# Designing a minibinder against Tubby C 2

The target was Tubby C 2, from Eubacteriales.

Target sequence: MSRFLIKQRVFSWTDTYYVYDEAGNPILFIKADWLSLGHRIRVFDNSTGEEIGIIQEKIFRIFKEFEISINGYSQGIIKQRFSIFRPVYDIDYRGWHLEGDFMEWNYDIFEGDRMVVRINKELFRWGDTYVIDVYYPEDDLPAIMIAIAMDAAKCSSDEQRNTFW

Starting binder sequence: SRTVRQINEVQRLARRVKEAGDKDAVRELEESAQPFTDAVNALDDADDDDDDDEELERALEEYEEAFIEAMEIVKSILRRQAAQ

Here is the predicted structure of the unmutated complex.
């Protein structure tokens, strides 16, 4: 089981931040971009400076959809689904499904009956922290990228300003 | 687009149902408007499949019916809440 940390912040499409390991070392650098071809989040290995992943928002959709690519290969898609009271997301990656409260950073991701990711908010010395617990090491990077994508997809006041659907 | 405005209107009225604090009304709306939820998602799925105009047309027809019914349901619940 691996634990990853993100300092609490308000997402914006000009955002940059780090993902830390449990010891507090920055392991990934995250850069959100506003581009004419749609929004994009670039994921860099902080030790090498290499871009190792991309989360690409698809334009021309009724609901948001994000494609996740690692090392140039598409891995999966996160698709917003309509629900009357609050957003719901489908994860099209290895049969993963979400349970819990995405909007409050309190949810689990399952592959069948096994828990593969747990996400919650904890109080840390530097302030509120989003904690990503990954139960199997092969899932570390996909799990982090899915958590980042779901944060970008969260319905907020910023999304309400961008009302083209 | 007209479809997006219609969906937003249903959501706006649904928030008013929730604001009354009546958990039974919220549950009733969620359950009774499930056909609308399904129709919106089916329309989104059909729009993504750019090869199939017939599927999109059918999904639009089903969506329009479901939208009318959802508006009737949410307005009915709001009227009952106002009468309490």
């Amino acid at each position: 089981m691996s634990r990853f940390l993100i300092k609490q912040r308000v997402f914006s499409w000009t955002d940059t931040y780090y993902v830390y390991d449990e010891a507090g070392n920055p392991i990934l650098f995250i850069k959100a971009d506003w581009l004419s071809l749609g929004h994009r989040i670039r994921v860099f290995d902080n030790s090498t400076g290499e871009e190792i992943g991309i989360i690409q928002e698809k334009i021309f959709r009724i609901f948001k959809e994000f494609e996740i690519s690692i090392n140039g290969y598409s891995q999966g898609i996160i698709k917003q689904r309509f629900s009357i009271f609050r957003p719901v997301y489908d994860i099209d990656y290895r049969g993963w499904h979400l349970e819990g409260d995405f909007m409050e950073w309190n949810y689990d991701i399952f592959e069948g009956d096994r828990m593969v990711v747990r996400i919650n908010k904890e109080l840390f010395r530097w302030g509120d922290t989003y904690v990503i617990d990954v139960y199997y090491p092969e899932d570390d990077l996909p799990a982090i990228m899915i958590a980042i994508a779901m944060d970008a997809a969260k319905c907020s006041s910023d999304e309400q300003r961008n009302t083209f659907w | 687009s007209r479809t997006v405005r219609q969906i937003n209107e249903v959501q706006r009225l649904a928030r008013r149902v929730k604001e009354a604090g009546d958990k039974d009304a919220v549950r009733e709306l969620e359950e009774s408007a499930q056909p609308f939820t399904d129709a919106v998602n089916a329309l989104d799925d059909a729009d993504d499949d750019d090869d199939d105009d017939e599927e999109l047309e059918r999904a639009l027809e089903e969506y329009e019916e479901a939208f009318i019914e959802a508006m009737e349901i949410v307005k009915s619940i709001l009227r009952r809440q106002a009468a309490q």

All structures and binding outcomes described here were predicted by computation, and none was measured.

## 1. Q11V

When Q11V was introduced into the starting design, predicted binding improved. The binder's Q11, in helix 1, had rested against target F82 and formed a hydrogen bond with the backbone of target S83. Valine gave up that bond, kept F82 and added the target's F164, while the binder's V10 came into contact with target I84.

A small hydrocarbon side chain probably suited this aromatic neighborhood better than a polar amide did. A hydrogen bond at an interface partly just replaces one with water, so trading it for nonpolar contact can pay off. This mutant became the best design so far.

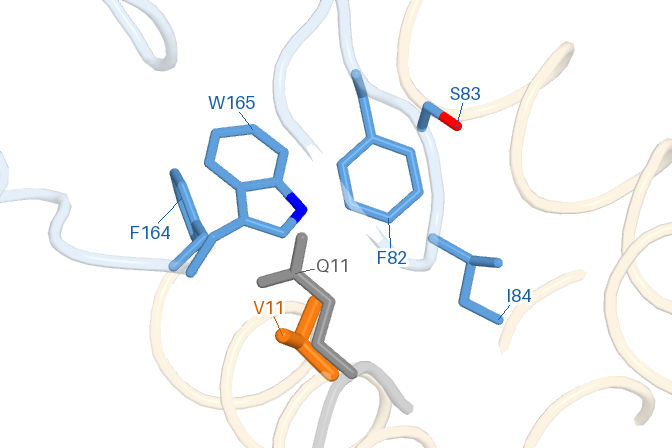
Q11V is shown near target F82, S83 and F164, with the old side chain in gray, the new one in orange and target residues in blue. Each close-up shows one of several predicted models, with close polar atoms joined by dashes; the description keeps to bonds found in a majority of the models.

## 2. V4N+V26M+D48G

Judged against the best design so far, V4N+V26M+D48G conferred stronger predicted binding. Two of the changes kept their partners: binder position 4, in helix 1, still touched target F164, and position 26, in helix 2, still touched target F85. The binder's D48, also in helix 2, had formed a salt bridge with target R61 but sat near the negatively charged target E65. Glycine removed both the attraction and the repulsion, and only grazed target F60 and R61.

Elsewhere, the binder's V11 reached target W165, and target I84 exchanged binder V10 and A14 for A33 and F36. Relief of the repulsion or this rearrangement may have helped, but no single change could be credited. All three were carried forward.

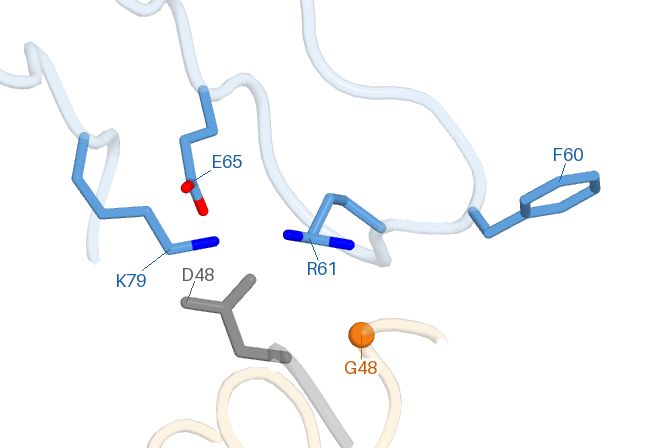
D48G is shown with target F60, R61, E65 and K79.

## 3. K23E+E30D

For K23E+E30D, predicted binding remained about level with the best design so far. Binder position 23, in helix 2, made no lasting contact with the target with either charge. The binder's E30, further along that helix, had lain against target F85 and formed a salt bridge with target R86. Aspartate, one carbon shorter, lost the bridge and merely brushed target S83, I84 and F85.

That this cost so little suggested the bridge contributed little, as is common for charge pairs that water can reach. Neither change was kept.

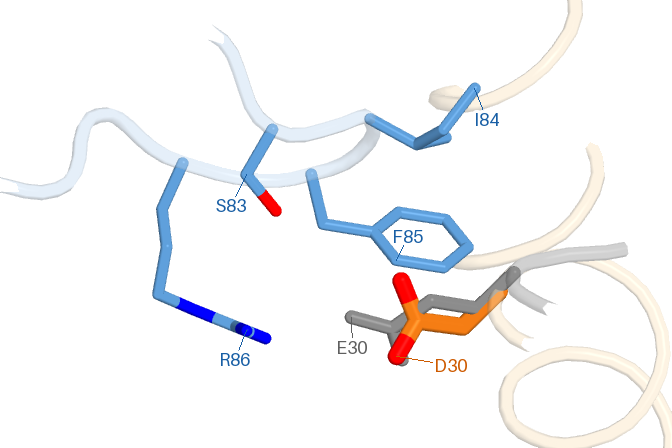
E30D is shown with target S83, I84, F85 and R86.

## 4. N8A+E19A+K75R

The modeled complex suggested that N8A+E19A+K75R left binding much as it was in the best design so far. Alanine at binder position 8, in helix 1, touched target F164 just as asparagine had, so the amide appeared dispensable. Binder positions 19, in helix 1, and 75, in helix 3, had no persistent target partner before or after. A new hydrogen bond from the binder's R15 to the backbone of target F164 brought no evident net benefit, and the changes were set aside.

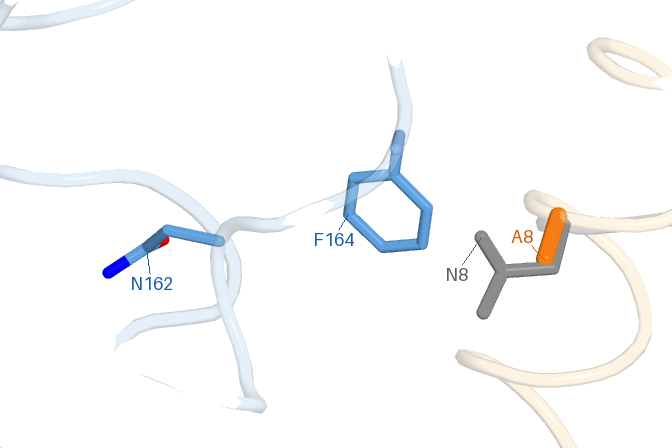
N8A is shown with target N162 and F164.

## 5. N8D+V40I

When N8D+V40I was introduced into the best design so far, predicted binding declined. Both positions kept their partners: binder D8 touched target F164, and binder I40, in helix 2, lay against target F63 and F82. Around them, target I84 shifted from binder A33 and F36 to A14 and E30, and the binder's D44 gained a hydrogen bond to the backbone of target F63.

These contacts did not clearly explain the decline. Aspartate may have placed an unwelcome charge beside an aromatic ring, or isoleucine may have crowded a space that fitted valine. The two effects could not be separated, and both changes were dropped.

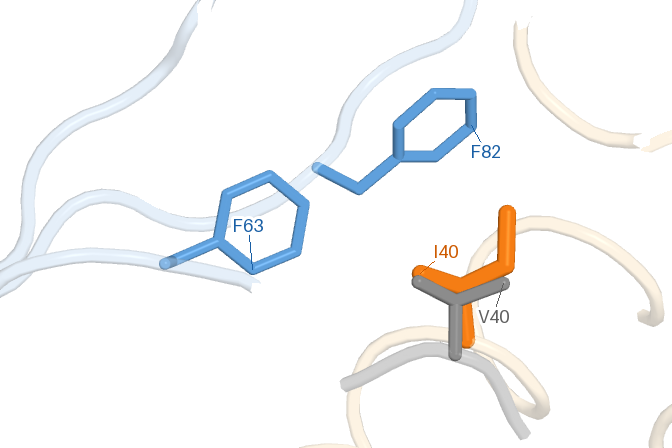
V40I is shown with target F63 and F82.

## 6. E30D

Judged against the best design so far, E30D conferred no appreciable change in predicted binding. As in mutant 3, the shorter binder side chain lost the salt bridge to target R86 and only skimmed target S83, I84 and F85. With the change now isolated, K23E could not have been masking a penalty, which strengthened the inference that the bridge was optional. The binder retained E30.

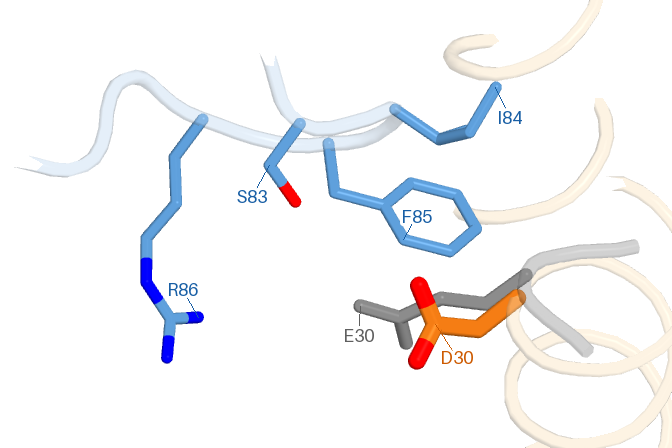
E30D is shown beside target S83, I84, F85 and R86.

## 7. L29K

For L29K, predicted binding deteriorated sharply relative to the best design so far. The binder's L29, in helix 2, had nestled against target I84 and F85, whereas lysine kept only F85. The losses spread further: binder A14 parted from target F85, binder N8 from target F164, and binder E30 from its salt bridge with target R86.

Leucine offers a branched, nonpolar surface well suited to those two hydrophobic loop residues. Lysine is slender and ends in a charge that is costly to withdraw from water, which probably unsettled the fit of both helices. The change was rejected.

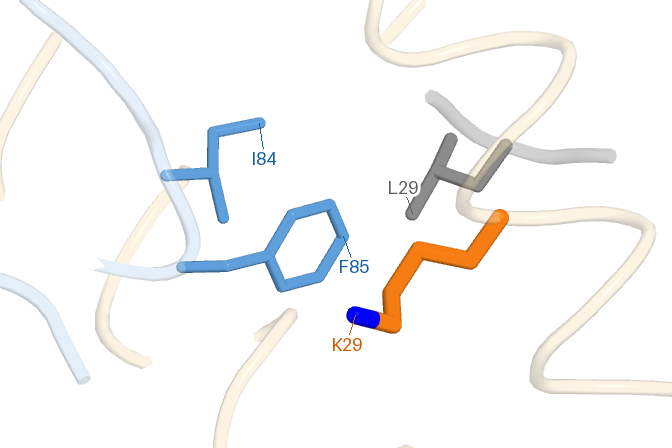
L29K is shown with target I84 and F85.

## 8. E72V

The modeled complex suggested that E72V made little difference to binding compared with the best design so far. Binder position 72 lay in helix 3, and neither glutamate nor valine engaged the target. The added hydrophobic surface presumably did nothing because it had no target partner to cover. The change was not adopted.

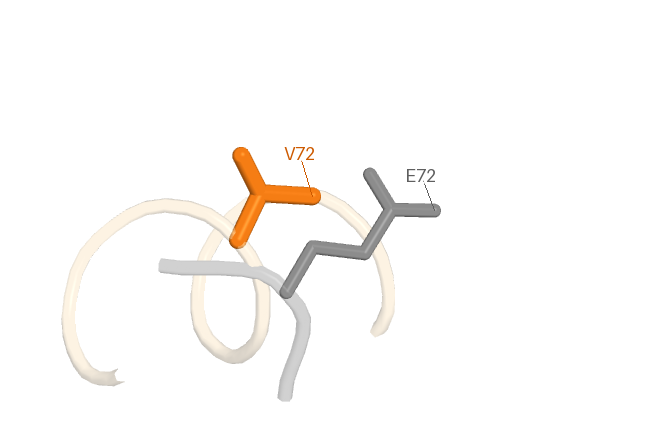
E72V is shown with no target residue near enough to be drawn.

## 9. V11R

When V11R was introduced into the best design so far, predicted binding weakened. The binder's V11 had touched target F82, F164 and W165. Arginine kept the phenylalanines but lost W165, which met the binder's R15 instead. Binder I7 also lost target F164, binder A33 lost target I84, and the salt bridge from binder E30 to target R86 disappeared.

Arginine can interact well with aromatic rings, but here it fared worse than valine, as glutamine had. The site seemed to prefer a compact nonpolar side chain to a long polar one, and V11 stayed.

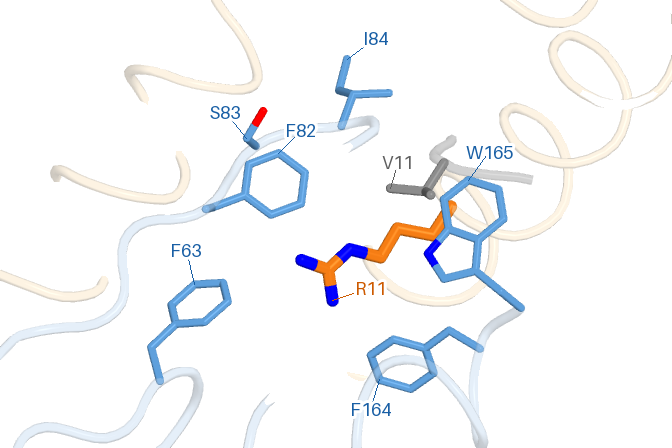
V11R is shown with target F82, F164 and W165.

## 10. I7L+F36Y+D44E

Judged against the best design so far, I7L+F36Y+D44E conferred greatly diminished predicted binding. In the binder's helix 1, L7 kept target F82 and F164 and added F63. In helix 2, Y36 held target F82 but lost I84, as did binder A33. The binder's D44 had formed a hydrogen bond to the backbone of target I62 and a salt bridge with target K79. Glutamate still lay against target I62 and F63 but made neither polar interaction.

The extra carbon may have carried the carboxylate past its partners, and the tyrosine hydroxyl may have suited its nonpolar surroundings poorly. No change could be blamed alone, but together they showed that conservative substitutions can be costly. None was kept.

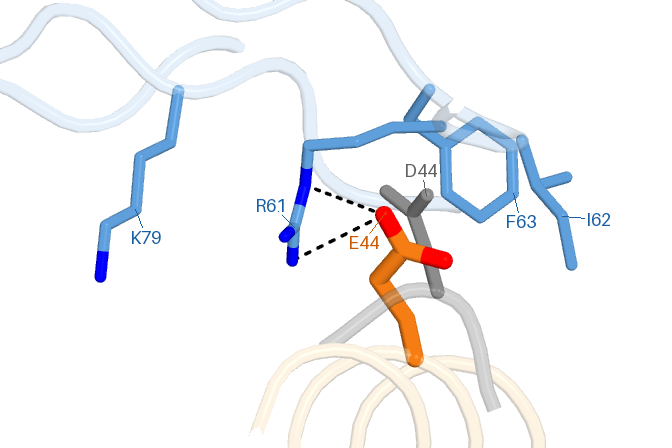
D44E is shown with target I62, F63 and K79.

## 11. N8A+S76E

For N8A+S76E, predicted binding persisted essentially unchanged from the best design so far. The binder's A8 again preserved the contact with target F164, while position 76, in helix 3, had no regular target contact as serine or glutamate. This agreed with mutant 4 that a methyl group was probably enough at position 8. Neither change was carried forward.

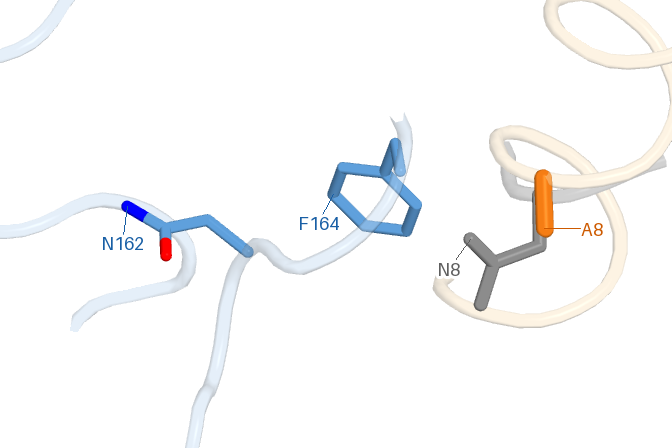
N8A is shown beside target N162 and F164.

## 12. E30D+D44Y

The modeled complex suggested that E30D+D44Y loosened binding severely compared with the best design so far. The binder's D30 again lost the bridge to target R86 and scarcely reached target F85. Tyrosine at binder position 44 touched target F63 but gave up the contact and backbone hydrogen bond with target I62, along with the salt bridge to target K79. Binder A33 also lost target I84.

Because E30D alone had been neutral, D44Y was the likely cause. Both replacements of D44 had broken the same polar interactions, suggesting that the site needed aspartate's short reach as well as its charge. The mutant was discarded.

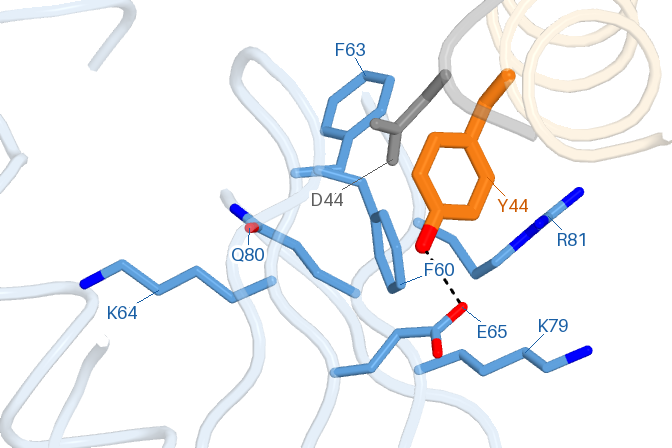
D44Y is shown with target F63, K79 and neighboring residues.

## 13. V11I+K18I

When V11I+K18I was introduced into the best design so far, predicted binding held roughly steady. The binder's I11 kept target F82, F164 and W165, consistent with a preference for branched nonpolar residues there. At binder position 18, also in helix 1, isoleucine touched target F85 as lysine had, presumably standing in for lysine's hydrocarbon stem. Binder E30 gained target I84 but lost its bridge to target R86, and binder A33 and F36 lost I84. With no net gain, the changes were left behind.

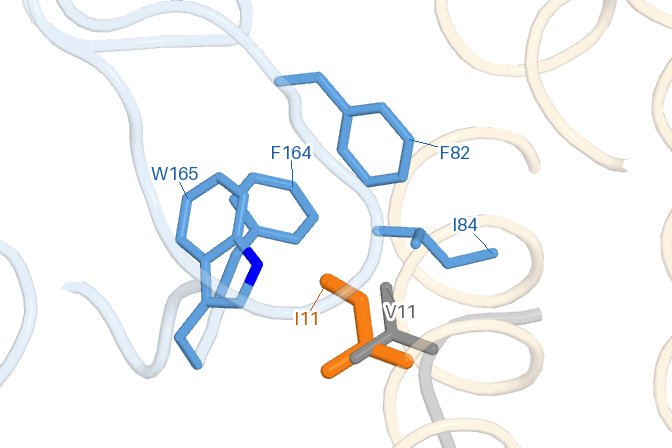
V11I is shown with target F82, I84, F164 and W165.

## 14. M26S+D47M

Judged against the best design so far, M26S+D47M conferred improved predicted binding. Serine at binder position 26 still touched target F85 despite its small size. The binder's D47, in helix 2, had made only a glancing contact with target F60, whereas methionine settled against target I62. Binder I7 also reached I62, binder D44 gained a hydrogen bond to the backbone of target F63, and target I84 exchanged binder A33 for E30.

Replacing a poorly engaged charge with a flexible nonpolar side chain plausibly improved the coverage of target I62, although D47M was never tested alone. Both changes entered the best design so far.

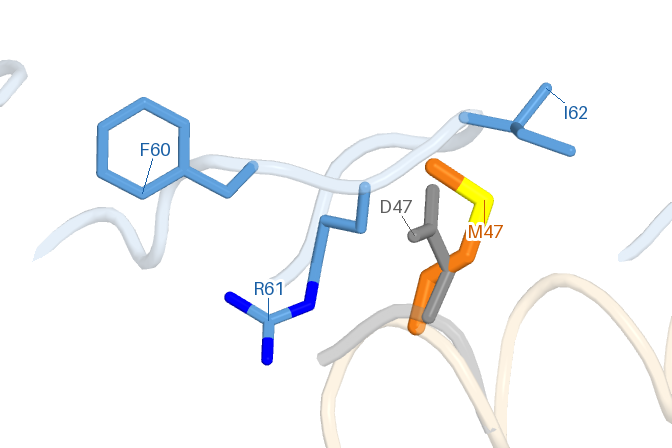
D47M is shown with target F60, R61 and I62.

## 15. V40K

For V40K, predicted binding fell far below that of the best design so far. The binder's V40 had sat against target F63 and F82. Lysine kept F82 but traded F63 for target F164. Binder I7 lost target I62, binder V11 lost target W165, and target I84 moved from binder E30 to V10.

A long, charged side chain among these aromatic rings probably lost its hydration without finding a compensating partner, and disturbed its neighbors as well. V40 was retained.

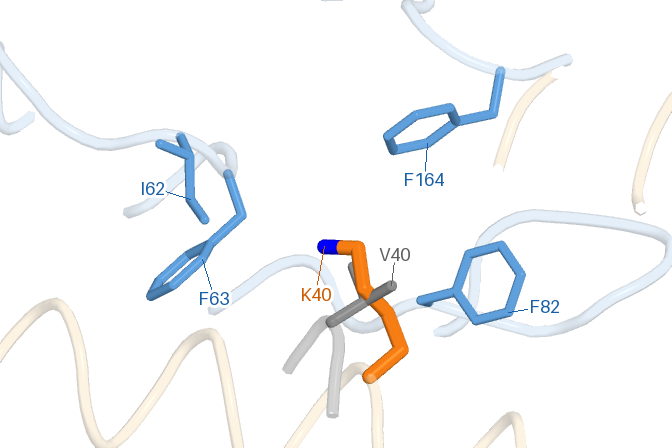
V40K is shown with target I62, F63, F82 and F164.

## The final design

The best design overall was mutant 14, which differed from the start by V4N+Q11V+V26S+D47M+D48G. It was predicted to bind far better than the starting design, and its interface was modeled with confidence.

Final binder sequence: SRTNRQINEVVRLARRVKEAGDKDASRELEESAQPFTDAVNALDDAMGDDDDDEELERALEEYEEAFIEAMEIVKSILRRQAAQ

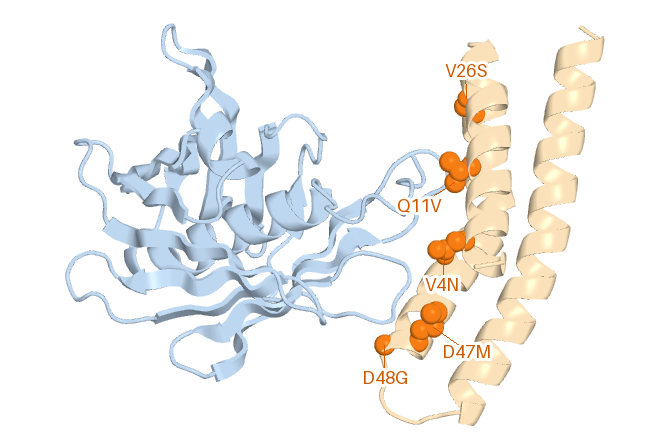
The final complex is shown with the target in pale blue, the binder in pale orange and the side chains that differ from the start as orange spheres.

## What this target wants from a binder

The predictions favored nonpolar coverage of the target's loop residues I62, F63, F82, I84, F85, F164 and W165 by binder helices 1 and 2. On the binder, that meant valine or isoleucine at position 11, leucine at 29, valine at 40 and probably methionine at 47, supported by I7, A14, F36, T37 and L43. The favored polar anchor was the binder's short, acidic D44, which bonded to the backbone of target I62 and F63 and paired with target K79. Binder N41 also held the backbone of target F82, though it was never varied.

The predictions argued against long, charged side chains at binder positions 11, 29 and 40, and probably against anything larger than aspartate at 44. Binder positions 18, 26 and 30 appeared more forgiving, as did alanine at 8, and the salt bridges to target R61 and R86 seemed expendable. Changes away from the interface, including those in helix 3, offered no predicted gain.